Client: The target is a phage tail assembly protein from unclassified Opitutaceae, possibly just one domain of it.

Target sequence: MTTIKLKHPFKKADGTECSEVTIRRPLVRDLRIMHNSGGTDFDKEARLAGNLAELSPEDIDRMDGADFLEVSKAAAGFISPRATT

Starting nanobody, numbered sequentially: QVQLVESGGGSVQAGGSLRLSCAASGNVSRIKSMGWFRQGPGKEREGVASISLAFGKTYYTDSVKGRFTISQDNAKNTIYLQMNSLKPEDTAMYFCAGGELLFASLRNLGLWDYWGRGTQVTVSS

Co-folded model of the target and the binder:
Amino acid sequence: MTTIKLKHPFKKADGTECSEVTIRRPLVRDLRIMHNSGGTDFDKEARLAGNLAELSPEDIDRMDGADFLEVSKAAAGFISPRATT
Amino acid sequence: QVQLVESGGGSVQAGGSLRLSCAASGNVSRIKSMGWFRQGPGKEREGVASISLAFGKTYYTDSVKGRFTISQDNAKNTIYLQMNSLKPEDTAMYFCAGGELLFASLRNLGLWDYWGRGTQVTVSS
């Protein structure tokens, strides 16, 4: 698990204040959800990051963009490059 | 720290081919996407091709589709750009870039975290 302190705390959709995000390691189901989701590649990366951070789409939309970029990079950090054939 | 080193640049006549290489070293586990950018004389740096290393998904700017192919050898931490049917307008300094996002966009240079020094490609008429 990885914890990120936000530079710009925000109020979540449920009304609670969020000043840090904890990101768990991905399970196979997290990757399947990301791959099977619609939308752009940004939407897929955001969905993965949100699932690992336990943030709803509404929560993500309330975040500072640079803070969410850091969350997205931390989530990507658990994913290894594809092995060659 | 991450280092990206380009190679394979040079001069070629129009219609010719070149193959660029970019080897990553250092903390390579941070790199989740890689790509090629170019900057011609008096022009802004533009995206050419990119690849998501975990998924193998590739992207190309329209002007190179069908002529350029990006590929990866993750065992060597290296990507390649095969450039065929070269035109004088392909003349540019070509830069390798690495990103920590899974799907860094060719359209947003700010999403790319690491940059090489570049290798010159010159295509003569």

Where is the site?

Consultant: It spans the target's helices around M34, D41, E45 and K73, and a loop from I79 to A83. Every structure and outcome here is computed, and none has been confirmed by experiment.

Client: What's the predicted binding outcome of nanobody mutations I31T, G56K and L111M?

Consultant: An improvement, so this becomes the working design. In CDR1, I31 only grazed the target's P81, whereas T31 hydrogen-bonds to its R82. The binder's V28 and A54 gain backbone bonds to that loop too. K56 and M111 make little contact, so the loop plausibly explains the gain.

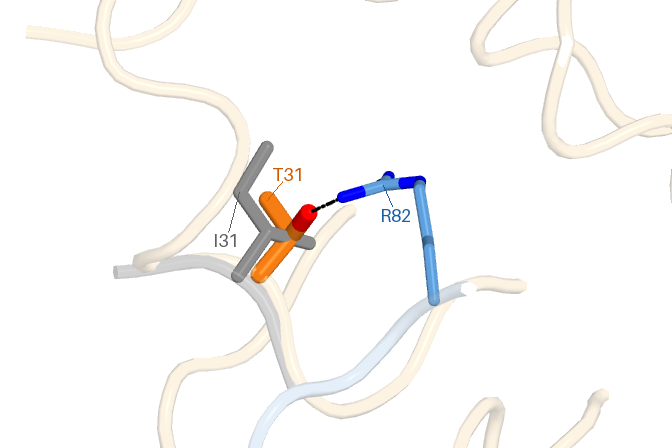
I31T beside the target's R82, with the old side chain gray, the new orange and the target blue. Dashes in these pictures mark polar contacts in a single prediction; a bond that most other predictions lack is treated as absent in the text.

Client: Are K57A, L102F and F103Y likely to strengthen binding?

Consultant: No, they probably weaken it greatly, and no reliable pose emerges. Alanine cannot keep K57's salt bridge to the target's D41, and phenylalanine may crowd the space L102 fills against the target's E45, A76 and I79.

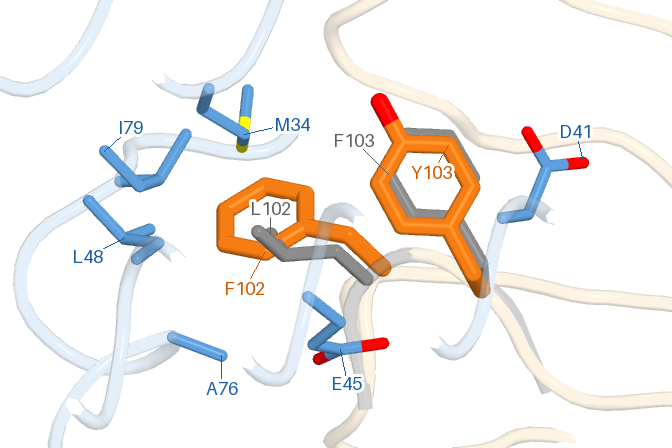
L102F and F103Y laid onto the earlier pose, near the target's D41, E45, A76 and I79.

Client: Do T31S, A54Y and F103R improve the fit?

Consultant: No, predicted binding worsens sharply. Y54 reaches the target's M34 and H35, and R103 forms a salt bridge with its E45, but T31's bond to R82 and F103's backbone bond to E45 disappear. Added contacts need not mean a better fit.

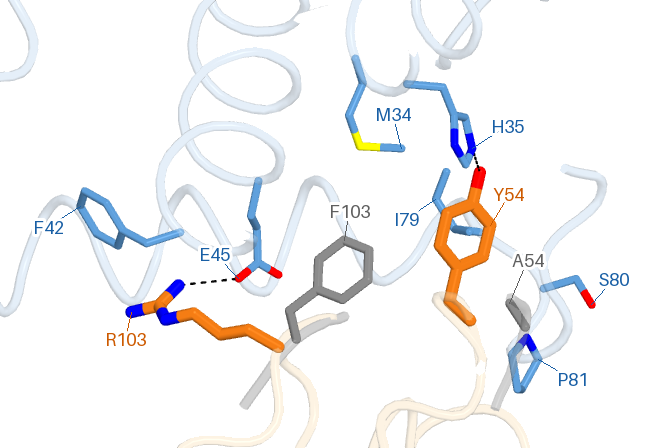
A54Y and F103R near the target's M34, H35, E45 and P81.

Client: If the working design acquires L53I, A54V and F103R, which way would binding move?

Consultant: Downward, most likely. I53 and V54 still lie against the target's loop, but A54's backbone bond to P81 goes. R103 again trades a backbone bond for a salt bridge with the target's E45, suggesting an aromatic ring suits this spot better.

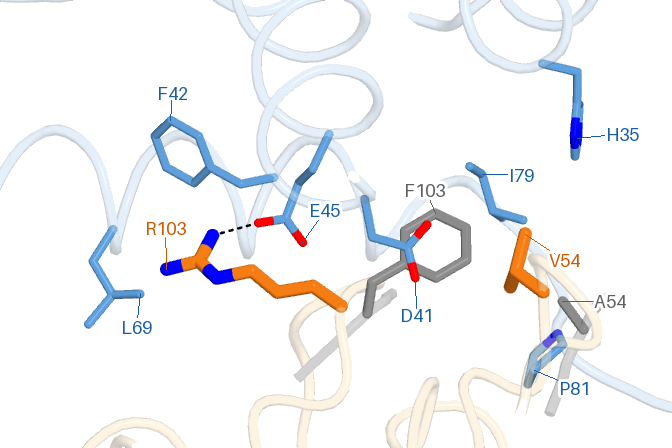
F103R and A54V near the target's E45, I79 and P81.

Client: Any binding penalty from K32R, Y59H and E100Y?

Consultant: Yes, a predicted penalty. R32 adds bonds to the target's backbone at A76 and G77, but V28 and T31 lose theirs to its R82. H59 keeps the bond to the target's D41 without tyrosine's packing, and Y100 removes a negative charge beside the target's K73.

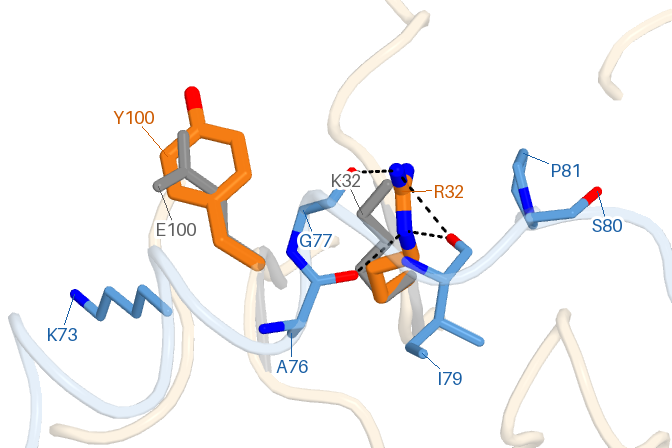
K32R and E100Y near the target's K73, A76, G77 and I79.

Client: What's the expected outcome of T31I, K57R and G110E?

Consultant: A reduction. Isoleucine lacks the hydroxyl for bonding to the target's R82, and the backbone bonds from V28 and A54 go too. R57, though still positive, drops the salt bridge to the target's D41. Position 110 has no stable contact either way.

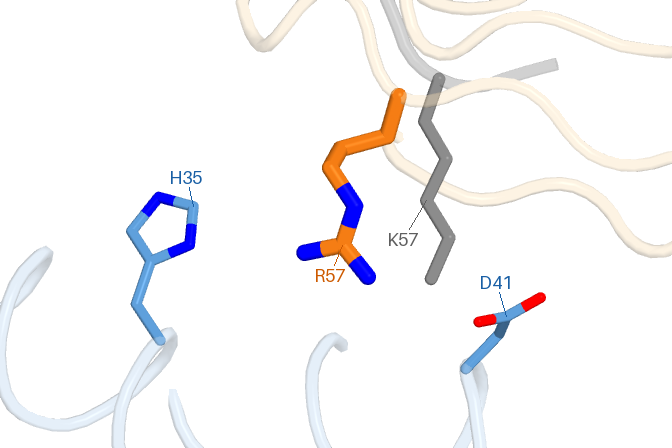
K57R near the target's H35 and D41.

Client: Are S29G, T31V and E100D likely to strengthen binding?

Consultant: No, they probably weaken it. Valine has threonine's shape without its hydroxyl, and the same bonds to the target's P81 and R82 vanish. G29 stays peripheral, and the shorter D100 still rests against the target's K73.

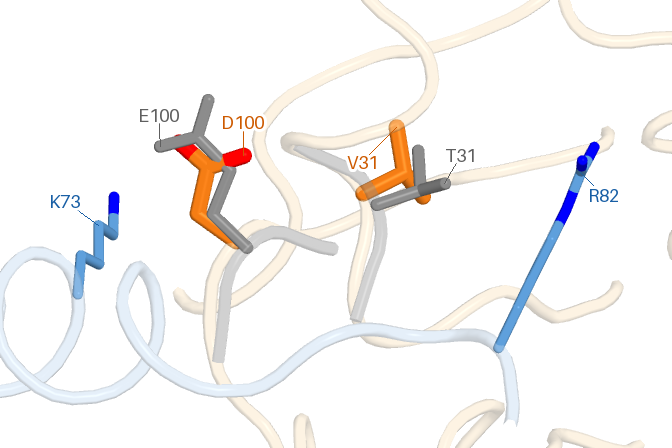
E100D and T31V with the target's K73 and R82.

Client: Do T31I, Y59F and L102E improve complementarity?

Consultant: No, modelled binding is far worse, with no trustworthy pose. The hydroxyls facing the target's R82 and D41 are removed. E102 also puts a charge where leucine met the target's nonpolar A76 and I79, beside its acidic E45, probably a costly mismatch.

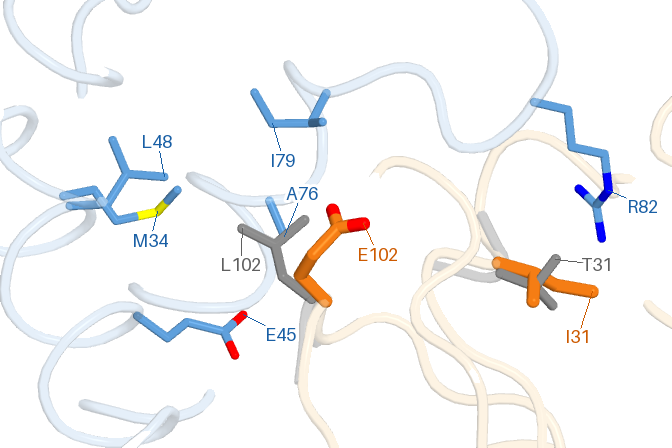
L102E and T31I laid onto the earlier pose, near the target's E45, A76, I79 and R82.

Client: With T31I, L101G and D113A, which way would binding move?

Consultant: Steeply downward, most likely; the complex has no dependable arrangement. L101 packed against the target's E45, S72 and K73, and D113 paired with that lysine. Stripping both side chains plausibly unseats CDR3.

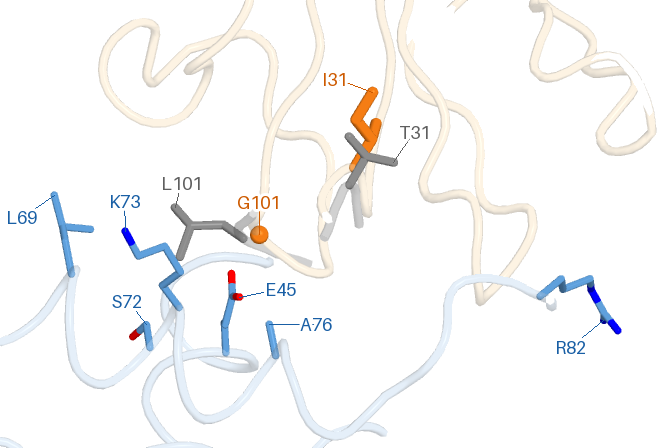
L101G and T31I near the target's E45, S72, K73 and R82.

Client: Any penalty from S29D, Y59R and F103Y?

Consultant: None; a gain is predicted, and this becomes the working design. R59 replaces tyrosine's hydrogen bond to the target's D41 with a salt bridge, while K57 loses its own. Y103 keeps the backbone bond to the target's E45, adds packing on its M34 and H35, and hydrogen-bonds to H35. D29 only brushes the loop. The credit can't be divided.

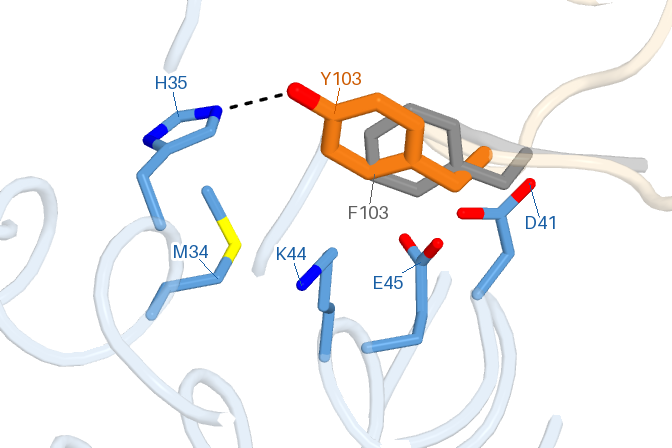
F103Y among the target's M34, H35, D41 and E45.

Client: What's the predicted outcome of the binder's M34F, L53W and L102G?

Consultant: A large reduction, with no credible pose. Glycine removes L102's packing against the target's M34, A76 and I79. Tryptophan may be too bulky where L53 met the target's P81. The binder's own M34 had hardly any contact.

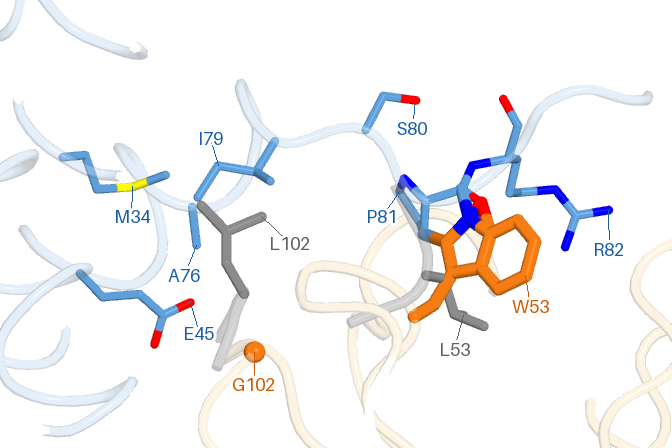
L102G and L53W near the target's M34, A76, I79 and P81.

Client: Are F55N, R59I and D113G likely to strengthen binding?

Consultant: No, they probably weaken it severely, leaving the placement unresolved. F55's ring covered the target's M34, H35 and I79, which small, polar asparagine is unlikely to match. The side chains forming salt bridges to the target's D41 and K73 are also gone.

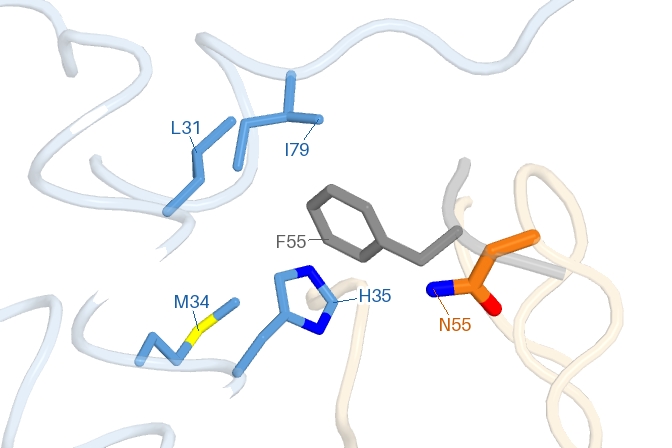
F55N near the target's L31, M34, H35 and I79.

Client: Do R59F, E100R and D113E improve the fit?

Consultant: No, computed binding worsens greatly. E113 preserves the salt bridge with the target's K73, but R100 brings a positive charge close to that lysine, probably repelling it. F59 touches the target's D41 without pairing with its charge.

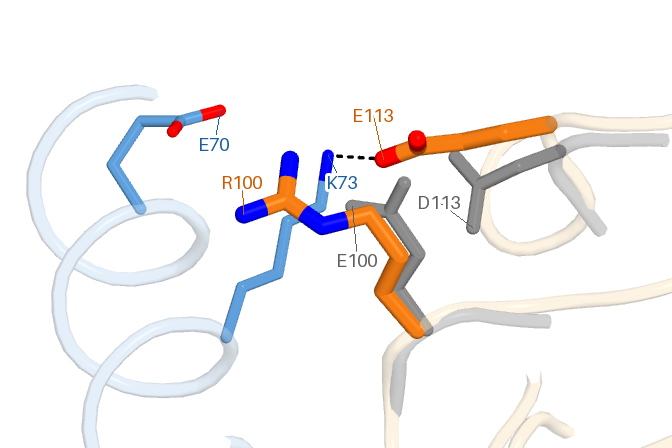
E100R and D113E near the target's E70 and K73.

Client: Suppose the working design takes V28Y, T31V and L53F. Where does binding go?

Consultant: Far downward, most likely. Y28 and V31 both bond to the target's R82 through their backbones. F53 spreads over the target's P81 and R82, while A54 loses its hold on P81, so the larger ring may displace its neighbor.

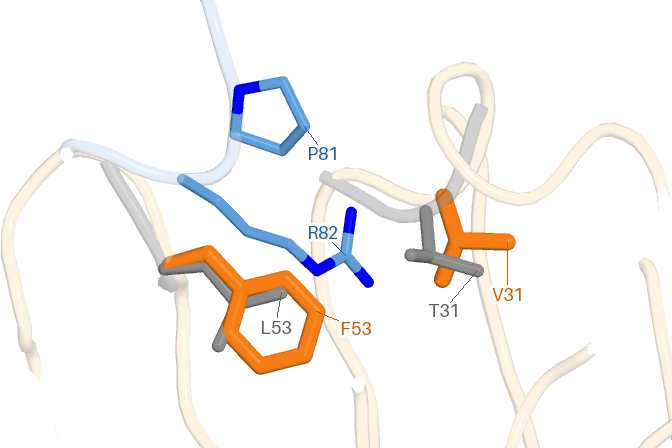
L53F and T31V beside the target's P81 and R82.

Client: Any penalty from D29L, R59M and L101F?

Consultant: Yes, a heavy one is predicted. L29 gains packing on the target's P81, and F101 on its L69. But neutral M59 scarcely reaches the target's D41, and T31's bond to R82 goes. The new nonpolar contacts apparently cannot compensate.

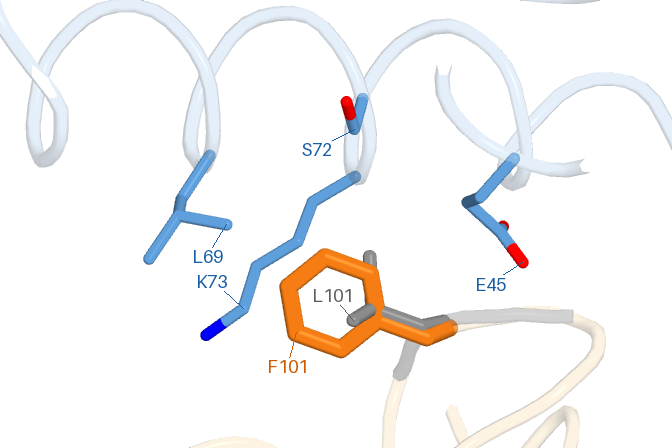
L101F near the target's E45, L69, S72 and K73.

Client: What's the expected outcome of V28W, A54H and F55H?

Consultant: A large reduction. W28 and H54 touch the target's R82 and I79, but the backbone bonds at both positions are lost. H55 leaves the patch at the target's M34, H35 and I79, which seems to need a more hydrophobic ring.

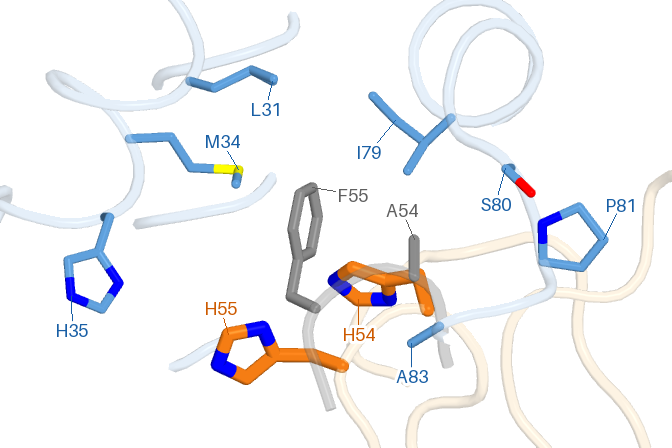
A54H and F55H near the target's M34, H35, I79 and P81.

Client: Are K32N, R59Y and Y103F likely to strengthen binding?

Consultant: No, they probably weaken it greatly. The shorter N32 loses lysine's bond to the target's I79 backbone, and T31, L53 and A54 lose loop contacts too. F103 gives up the target's M34 and H35. Y59 hydrogen-bonds to its D41, and K57's salt bridge returns. The other two mutations restore starting residues, which makes K32N a suspect.

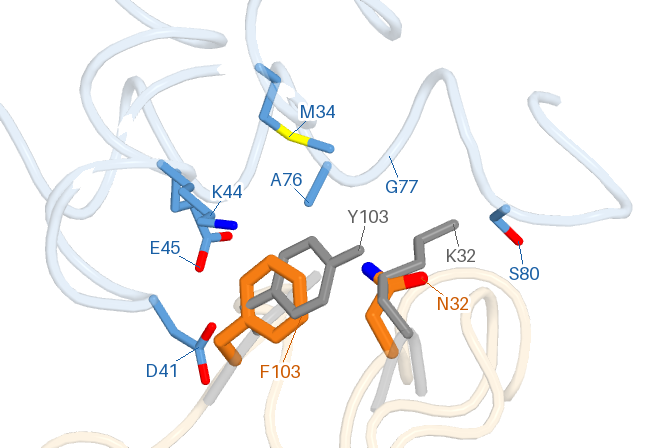
Y103F and K32N near the target's M34, D41, A76 and G77.

Client: Do T31I, Y103F and M111L improve complementarity?

Consultant: No, predicted binding is about unchanged, so the working design stays. The hydroxyl bonds to the target's R82 and H35 vanish, and L111 packs on its L69 instead of F42. The binder's N77 picks up R82, perhaps compensating. Neither hydroxyl looks indispensable, which hints that R59 or D29 contributed to the earlier gain.

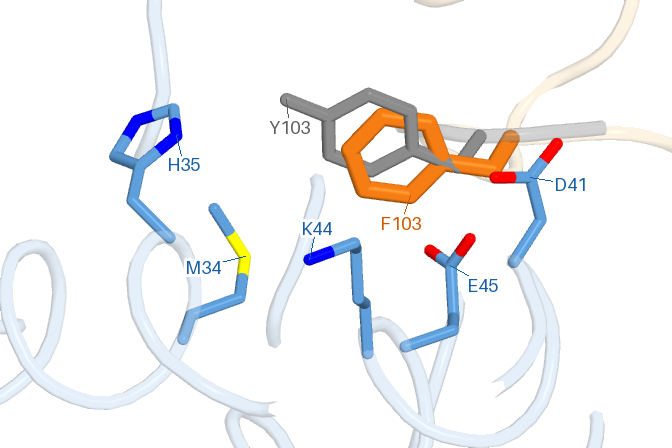
Y103F near the target's M34, H35, D41 and E45.

Client: Which design comes out best?

Consultant: The one carrying S29D, I31T, G56K, Y59R, F103Y and L111M. It has a confidently modelled interface and is predicted to bind better than the start.

Final sequence: QVQLVESGGGSVQAGGSLRLSCAASGNVDRTKSMGWFRQGPGKEREGVASISLAFKKTRYTDSVKGRFTISQDNAKNTIYLQMNSLKPEDTAMYFCAGGELLYASLRNLGMWDYWGRGTQVTVSS

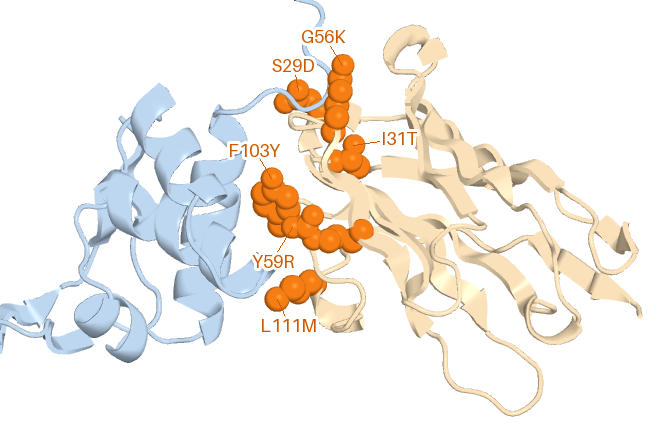
The final complex, with the target pale blue, the binder pale orange and the changed side chains as orange spheres.

Client: So what does this target want?

Consultant: Mutations came in groups, so single positions are inferences. The predictions favor hydrophobic side chains at binder positions 55, 101 and 102, with phenylalanine and leucines against the target's M34, K73, A76 and I79, plus an aromatic ring at 103 near its D41. They favor opposite charges: R59 for the target's D41, and acidic 100 and 113 by its K73. Along the target's I79 to R82 loop, they favor K32, L53 and a small A54, with backbone bonds intact; T31 fits but seems replaceable.

They disfavor extra bulk at 53 and 54, polar replacements at 55, glycine at 101 or 102, acid at 102, and arginine at 100 or 103.